The target was a phospholipase/carboxylesterase/thioesterase domain-containing protein from an unclassified Bacteriovorax, possibly just one domain of it. The binder was a 122-residue nanobody.

Target sequence: MIDKCKRVFVQAPALVDFQTVGNPDADKIAILLHGFGQNSEIIINDLKSGLNQDYLWIVPNGVFPMPKKRADGISYKFAWYFYNTQEQSYYIDFTYPCGVLSSFLDSIDDKKRPITVVGYSQGGYLAPFLGQALERTEKVIGINCNYRTDMLKDEFNFDLFSIHGDTDPIVDYENSKSSFTSLIPKISKDSKFISVKDGTHSLSDEFIKELTNIL

Starting nanobody: QVQLQESGGGLVQAGGSLRLSCAASGTDISKNTMGWYRQAPGKERELVASISSSGRTYYADSVKGRFTISRDNAKNTVYLQMNSLKPEDTAVYYCAVIPEPAGSDDGEGDYWGQGTQVTVSS

A model of the two together, with the target as the first chain:
């Protein structure tokens, strides 16, 4: 691990791989953020019919490639940010991916449409930060994540939703619910924490149903 | 650096019991979800049990009622009590740290032990 390295931001082109799904002429767009070690194809397949035609869905790969060599070729997986468990701090926090994604969305959407941010797991942790970084955010929906209330800004210009499985073995449901509850004085009355009974960390049909209800 | 050391594996006859231990250093297990995974030869690694920072537990259906995950925060140690063992429980068992801010999916936790072999003979 590179400890004690100096770090600066430089201006450079950023390459963003992405897919689109749904109606290219929709009046609103949704950006879909996959989980740690996933990619756009995986999250598109997991959400299936939840990617309704009321939106143009923009599904980028994470900004940090994590290629894996396999017998039948290279598998490309991605991350948005990195947390250092030993130091209990971020090695790469939300600032860099939000900057890249903000510039990306500005560059590809000439119509300046309202934006919904949908994120799963690591993408869910990132979603409200991206929502706060964008001026056009209408809704933020995090799935099976725990909002970092200690790092979020006080102003929410969007409705905030959390969909969480109450038996999630990876991200603690009660901590997630408590974090969301602490945001209630700062978020809209339409904002909601949604429990999925017997839901795990995986995206089952019940998660898709709940997502569809709030899109 | 985060280090996880599993112990307590071995050979046991079907119906027997084993208790696995995972001593952690370099991280506070009370602030993370801790998991026990297993991997049998030729199979994918699977989450067997987890215990969250709030103390909530999860068990895979295949072990529910037979295995119990617990922790001792003062010793920074996680346990897996395995009762009524079956030959199908034969696998290498791994302890893992799953920090919530990382948002890790199954099998992709940040830190893993080297594993301990559990073999259940018929």
């Amino acid at each position: 691990m590179i400890d004690k390295c100096k770090r600066v931001f430089v201006q450079a082109p950023a390459l963003v791989d992405f897919q689109t799904v749904g109606n290219p002429d929709a009046d609103k767009i949704a950006i879909l953020l996959h989980g740690f070690g996933q990619n756009s194809e995986i999250i598109i397949n997991d959400l299936k019919s939840g990617l309704n035609q009321d939106y143009l869905w923009i599904v980028p790969n994470g900004v940090f490639p994590m290629p894996k060599k396999r017998a039948d070729g290279i598998s490309y997986k991605f991350a948005w940010y990195f947390y250092n468990t030993q130091e209990q701090s971020y090695y790469i926090d939300f600032t860099y991916p939000c900057g890249v994604l903000s510039s990306f969305l500005d560059s590809i959407d000439d119509k300046k449409r309202p934006i919904t941010v949908v994120g799963y797991s690591q993408g869910g942790y990132l979603a409200p930060f991206l929502g706060q970084a964008l001026e056009r955010t209408e809704k933020v929906i995090g799935i099976n994540c725990n909002y970092r209330t200690d790092m979020l800004k006080d102003e929410f210009n969007f409705d905030l939703f959390s969909i969480h499985g109450d038996t999630d073995p990876i991200v603690d449901y009660e901590n997630s619910k408590s974090s969301f509850t602490s945001l209630i004085p700062k978020i809209s009355k339409d904002s909601k924490f949604i429990s999925v009974k017997d839901g795990t960390h995986s995206l089952s049909d019940e998660f898709i149903k709940e997502l569809t209800n709030i899109l | 650096q985060v280090q996880l050391q599993e112990s307590g594996g071995g050979l046991v006859q079907a119906g027997g019991s084993l208790r696995l231990s995972c001593a952690a250093s370099g991280t506070d297990i009370s602030k993370n979800t801790m998991g026990w995974y297993r991997q049998a030869p030729g199979k994918e690694r699977e989450l067997v049990a987890s215990i969250s920072s709030s103390g909530r537990t999860y068990y895979a259906d295949s072990v529910k009622g037979r295995f119990t995950i617990s922790r001792d925060n003062a010793k920074n140690t996680v346990y897996l009590q395995m009762n009524s063992l079956k030959p199908e429980d034969t696998a290498v068992y791994y302890c893992a740290v799953i920090p919530e801010p990382a948002g890790s999916d199954d099998g992709e936790g940040d830190y893993w032990g080297q594993g301990t072999q559990v073999t259940v003979s018929s």

The site was mostly loops and helices, including the target's D166 to N175 stretch, a tyrosine-rich segment from Y81 to Y90, and S121, Q122 and Y125. Numbering runs sequentially along each chain, without an antibody scheme. All structures and binding effects here were computed, and only experiments could confirm them.

## Variant 1: position 99

Introducing P to T at position 99 gave far looser predicted binding than the starting design. This CDR3 proline had rested against target Y83 and T85, whereas with threonine the complex could not be placed reliably. The ring probably supplied both a packing surface and a restraint on the loop.

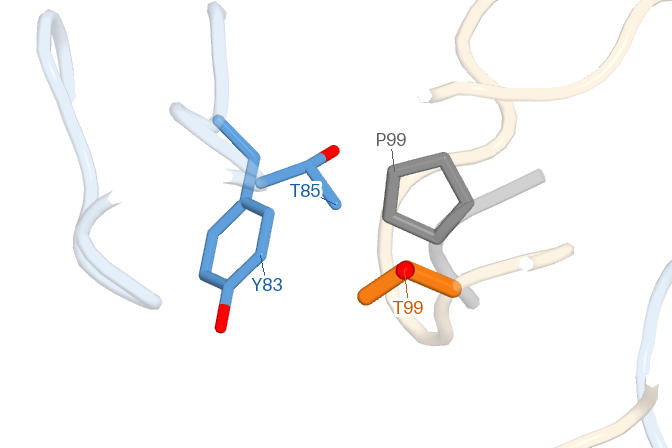
P to T at position 99 beside target Y83 and T85, with the old side chain gray, the new one orange and target residues blue. The close-ups each come from a single predicted structure, whose polar contacts are dashed; the text goes by what most predictions agree on, which may be fewer bonds.

## Variant 2: position 31

The predicted outcome for K to S at position 31 was a loss. Either side chain at this CDR1 position only grazed target Q88. Elsewhere, binder T33 lost its hydrogen bond to the target's I170 backbone and binder E100 came away from target D172, suggesting an indirect cost.

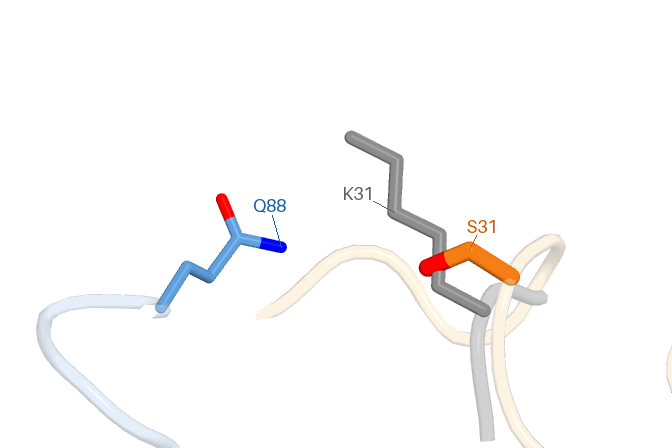
K to S at position 31, with target Q88.

## Variant 3: position 54

With S to N at position 54, modelled binding improved. In CDR2, serine had hydrogen-bonded to target D172; the longer amide reached both D172 and N175. Binder R56 also gained a salt bridge to D172. This richer polar network apparently outweighed the contacts lost by binder T33, S50 and E100, and the variant became the current lead.

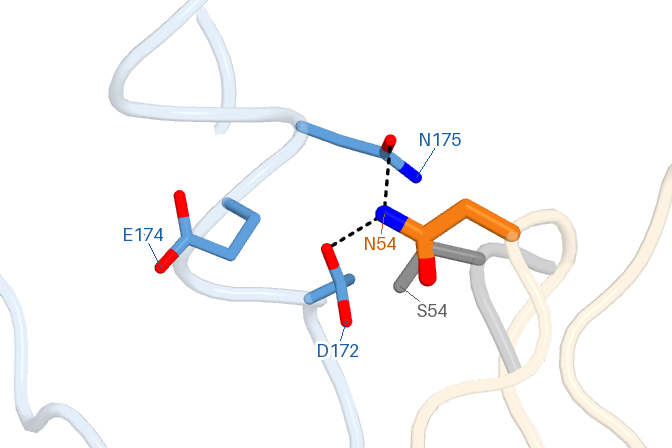
S to N at position 54, with target D172, E174 and N175.

## Variant 4: position 31

Putting K to R at position 31 into the current lead left predicted binding steady, and the swap was not kept. Arginine, like lysine, merely brushed target Q88. Given the serine result, length or positive charge may have mattered here, though the contacts did not show why.

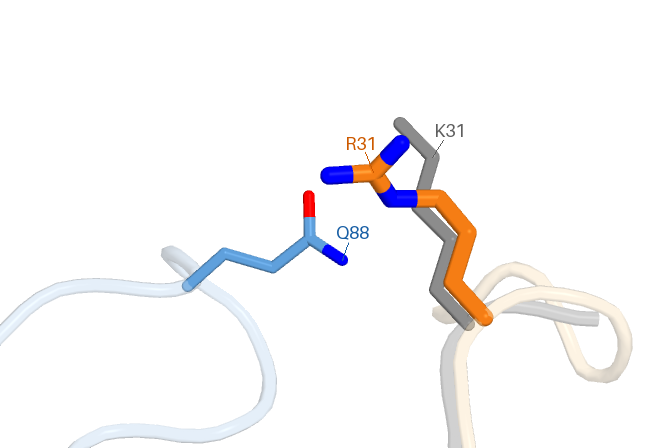
K to R at position 31, with target Q88.

## Variant 5: position 33

For T to I at position 33, the computed outcome was a loss. The CDR1 threonine had only skimmed target P169 and I170 in the current lead, while isoleucine packed against I170. That looked like a reasonable hydrophobic match, so the contacts left the decline unexplained.

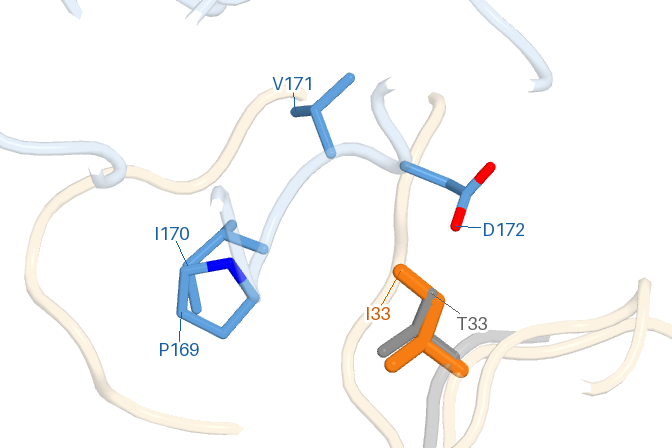
T to I at position 33, with target P169 through D172.

## Variant 6: position 101

With P to L at position 101, predicted binding deteriorated. The CDR3 proline had packed against target Y83, with its backbone hydrogen-bonded to Y81. Leucine instead lay against target R148, with its backbone bonded to Y90. Despite new contacts nearby, binder E100, A102 and G103 lost hydrogen bonds to target D172, Q122 and S121 respectively, suggesting that the loop had shifted.

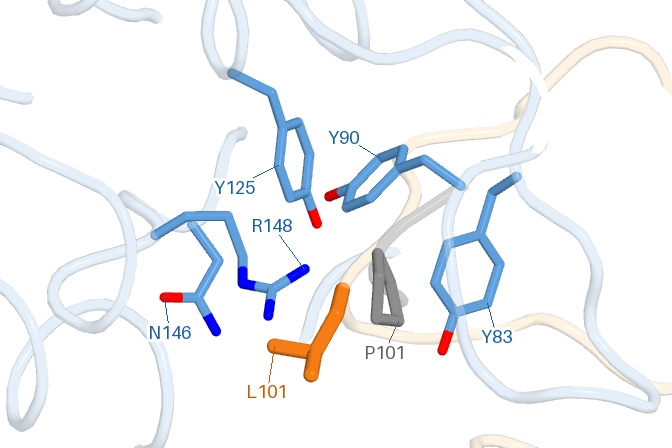
P to L at position 101, with target Y83, Y90 and R148.

## Variant 7: position 101

Introducing P to D at position 101 loosened modelled binding. Aspartate gave up proline's interactions and barely reached target Y83, Y90 and R148, forming no salt bridge. Binder N54, P99 and E100 each lost a contact too. Since both a hydrophobic and an acidic replacement fell short, proline's shape was probably what suited this spot.

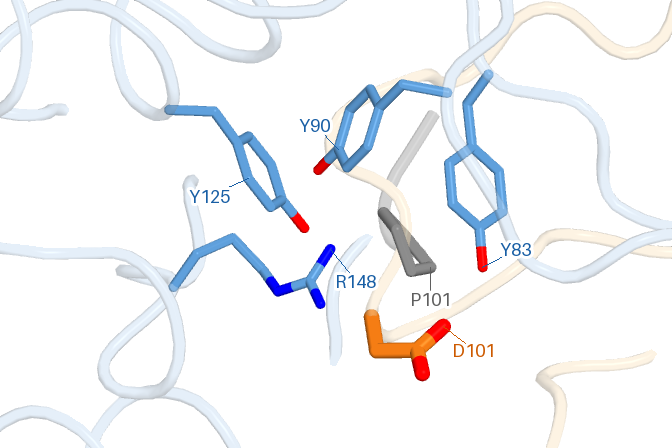
P to D at position 101, with target Y83, Y90, Y125 and R148.

## Variant 8: position 100

The predicted outcome for E to F at position 100 was a large loss. This CDR3 glutamate had hydrogen-bonded to the target's D172 backbone, and through its own backbone to target Y125. Phenylalanine yielded no dependable binding arrangement, perhaps because a rigid ring could not replace a flexible hydrogen-bond acceptor.

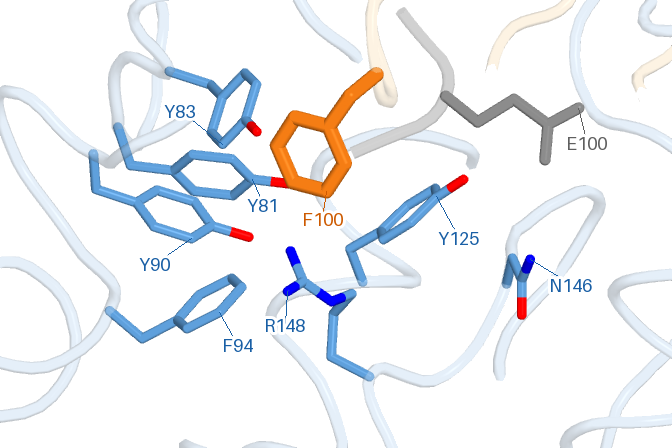
E to F at position 100, with target Y81, Y83, Y90, Y125 and R148.

## Variant 9: position 58

With Y to F at position 58, computed binding was essentially unchanged, and tyrosine stayed. Both rings at this CDR2 position sat against target P169, so the hydroxyl seemed dispensable. Binder G103 lost backbone hydrogen bonds to target S121 and Q122 without evident cost.

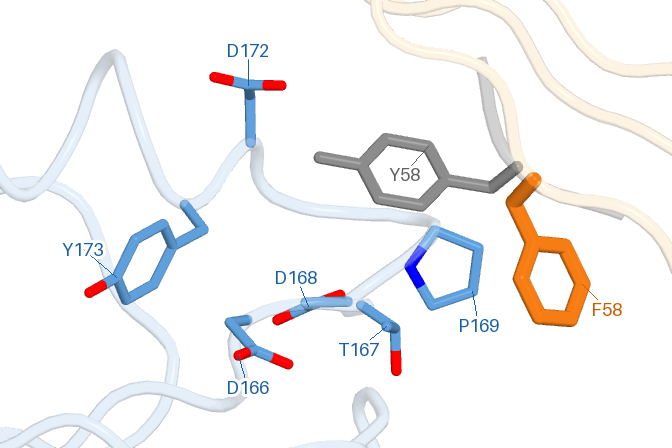
Y to F at position 58, with target D166 through P169, D172 and Y173.

## Variant 10: position 102

Introducing A to Q at position 102 tightened predicted binding. Alanine had offered only a backbone hydrogen bond to target Q122. Glutamine kept it, packed against target F36 and hydrogen-bonded to the target's Y83 backbone, although binder P99 lost its packing with target T85. A longer side chain with a polar tip apparently let CDR3 use surface that alanine could not reach. This swap joined N54 in the current lead.

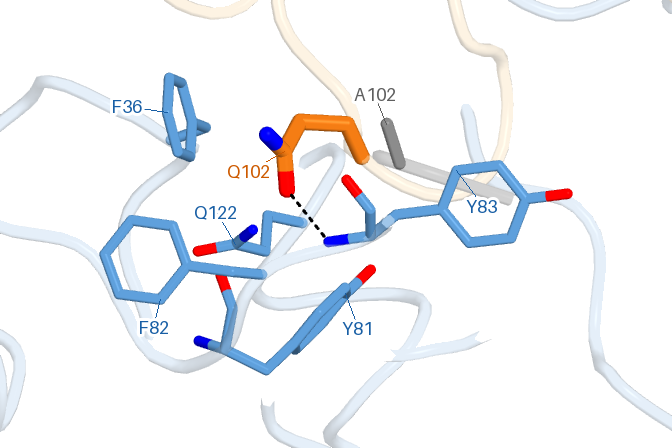
A to Q at position 102, with target F36, Y81, F82, Y83 and Q122.

## Variant 11: position 50

For S to R at position 50, the modelled outcome was a large loss. The CDR2 serine had hydrogen-bonded to the target's P169 backbone. Arginine kept that bond and added packing with P169, a bond to the target's D168 backbone and a salt bridge to target D172.

However, binder R56 lost its own bridge to D172, binder I98 left target I170, and binder E108 lost its bridge to target K68. The bulky newcomer seemed to make its contacts at the expense of existing ones.

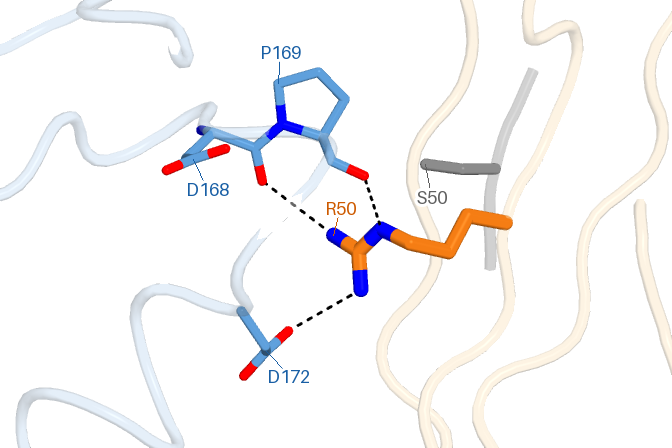
S to R at position 50, with target D168, P169 and D172.

## Variant 12: position 56

With R to K at position 56, predicted binding deteriorated. Lysine preserved this CDR2 residue's hydrogen bond to the target's D166 backbone, but not the salt bridge to D172 or the packing against E174. Binder V2 also lost its bond to target Q86. Charge alone appeared insufficient, probably because arginine's broad guanidinium group can engage several partners at once.

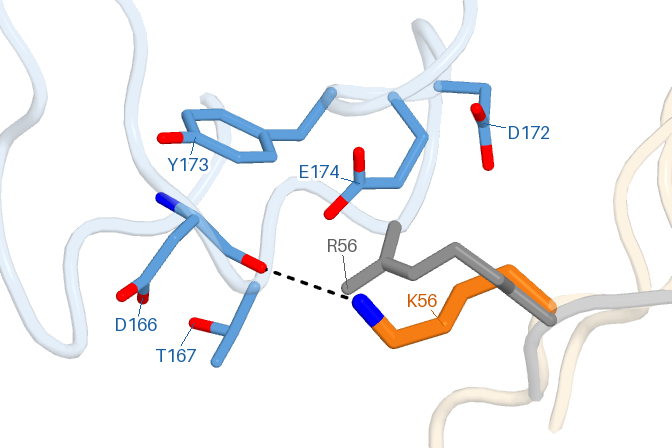
R to K at position 56, with target D166, D172 and E174.

## Variant 13: position 50

Introducing S to D at position 50 made computed binding far looser. Where serine had bonded to the target's P169 backbone, aspartate produced no trustworthy complex. A carboxylate cannot donate a hydrogen bond and may have been repelled by target D168 and D172. Together with arginine, it suggested a space suited to something small and neutral.

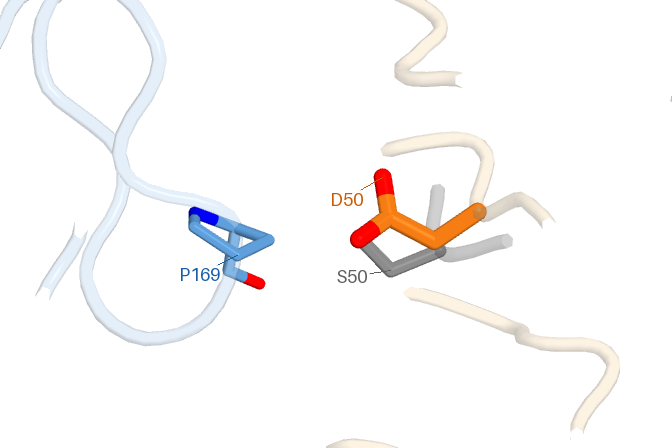
S to D at position 50, with target P169.

## Variant 14: position 26

The predicted outcome for G to L at position 26 was a wash, and glycine remained. Both residues made only glancing contact with target Q86, so this edge of CDR1 seemingly offered leucine little to pack against.

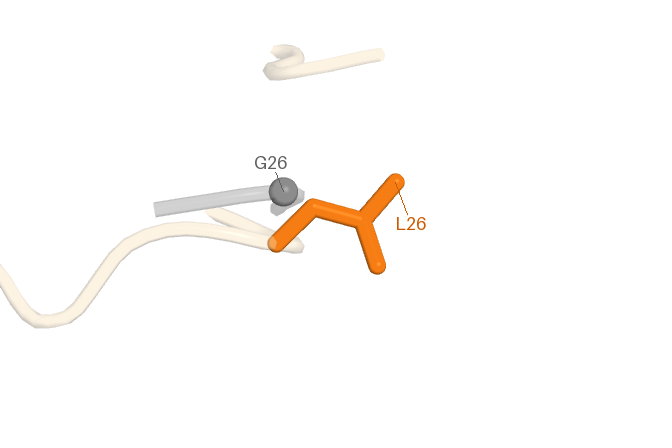
G to L at position 26, with no target residue near enough to be drawn.

## Variant 15: position 100

With E to W at position 100, modelled binding deteriorated sharply. In the current lead, glutamate lay against target V171 as well as hydrogen-bonding to Y125 and the D172 backbone. Tryptophan, like phenylalanine, left the binder's placement uncertain, strengthening the inference that aromatic bulk fitted poorly here.

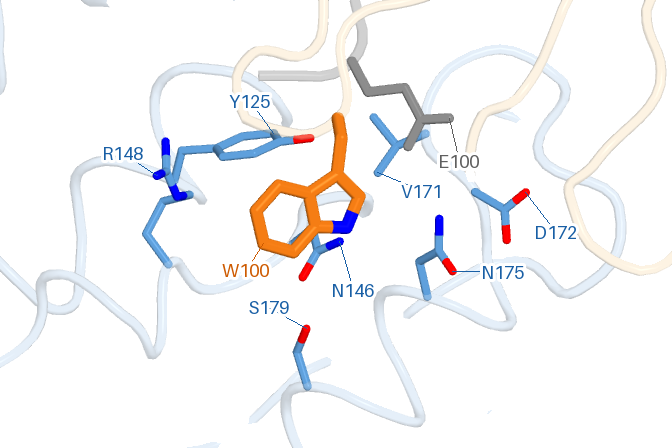
E to W at position 100, with target Y125, R148, V171 and D172.

## Variant 16: position 27

Introducing T to I at position 27 left predicted binding steady, and the swap was not adopted. Either residue at this CDR1 position scarcely met target T85. The bond from binder V2 to target Q86 and the bridge from binder E108 to target K68 disappeared without a clear penalty.

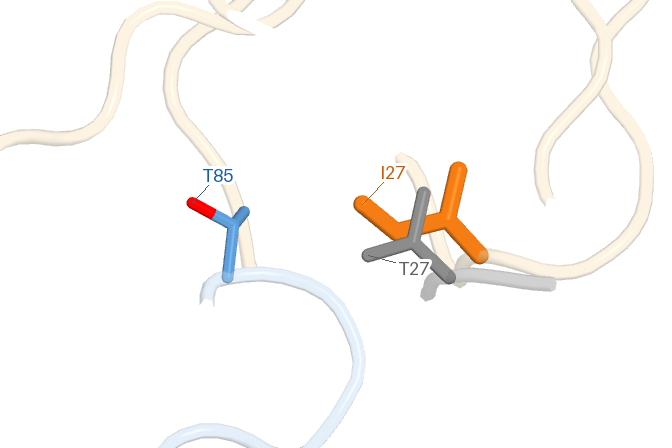
T to I at position 27, with target T85.

## The final design

The best design carried two swaps, S to N at position 54 and A to Q at position 102. It was predicted to bind far better than the start, with a confidently modelled interface.

Final nanobody: QVQLQESGGGLVQAGGSLRLSCAASGTDISKNTMGWYRQAPGKERELVASISSNGRTYYADSVKGRFTISRDNAKNTVYLQMNSLKPEDTAVYYCAVIPEPQGSDDGEGDYWGQGTQVTVSS

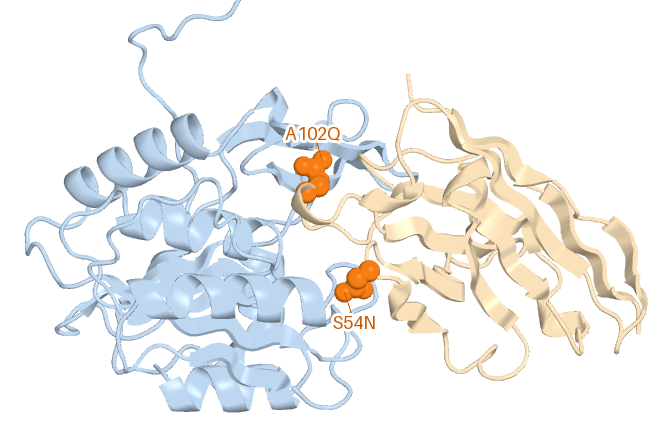
The whole final complex, with the target pale blue, the binder pale orange and the changed side chains N54 and Q102 as orange spheres.

## What the predictions favored

In CDR2, the predictions favored a polar network around target D172 and N175, built from binder S52, S53, an asparagine at 54 and an arginine rather than lysine at 56. Beside target P169, they preferred a small neutral serine at binder position 50 and accepted either tyrosine or phenylalanine at 58.

In CDR3, they favored prolines at 99 and 101 against target Y83, glutamate at 100 bonding to the target's D172 backbone, and glutamine at 102 reaching target F36 and Y83. In CDR1, lysine or arginine served at 31, while hydrophobic swaps at 26 and 27 added nothing. The binder changes that the predictions argued against were replacing either proline, aromatic rings at 100, charged side chains at 50, serine at 31 and isoleucine at 33.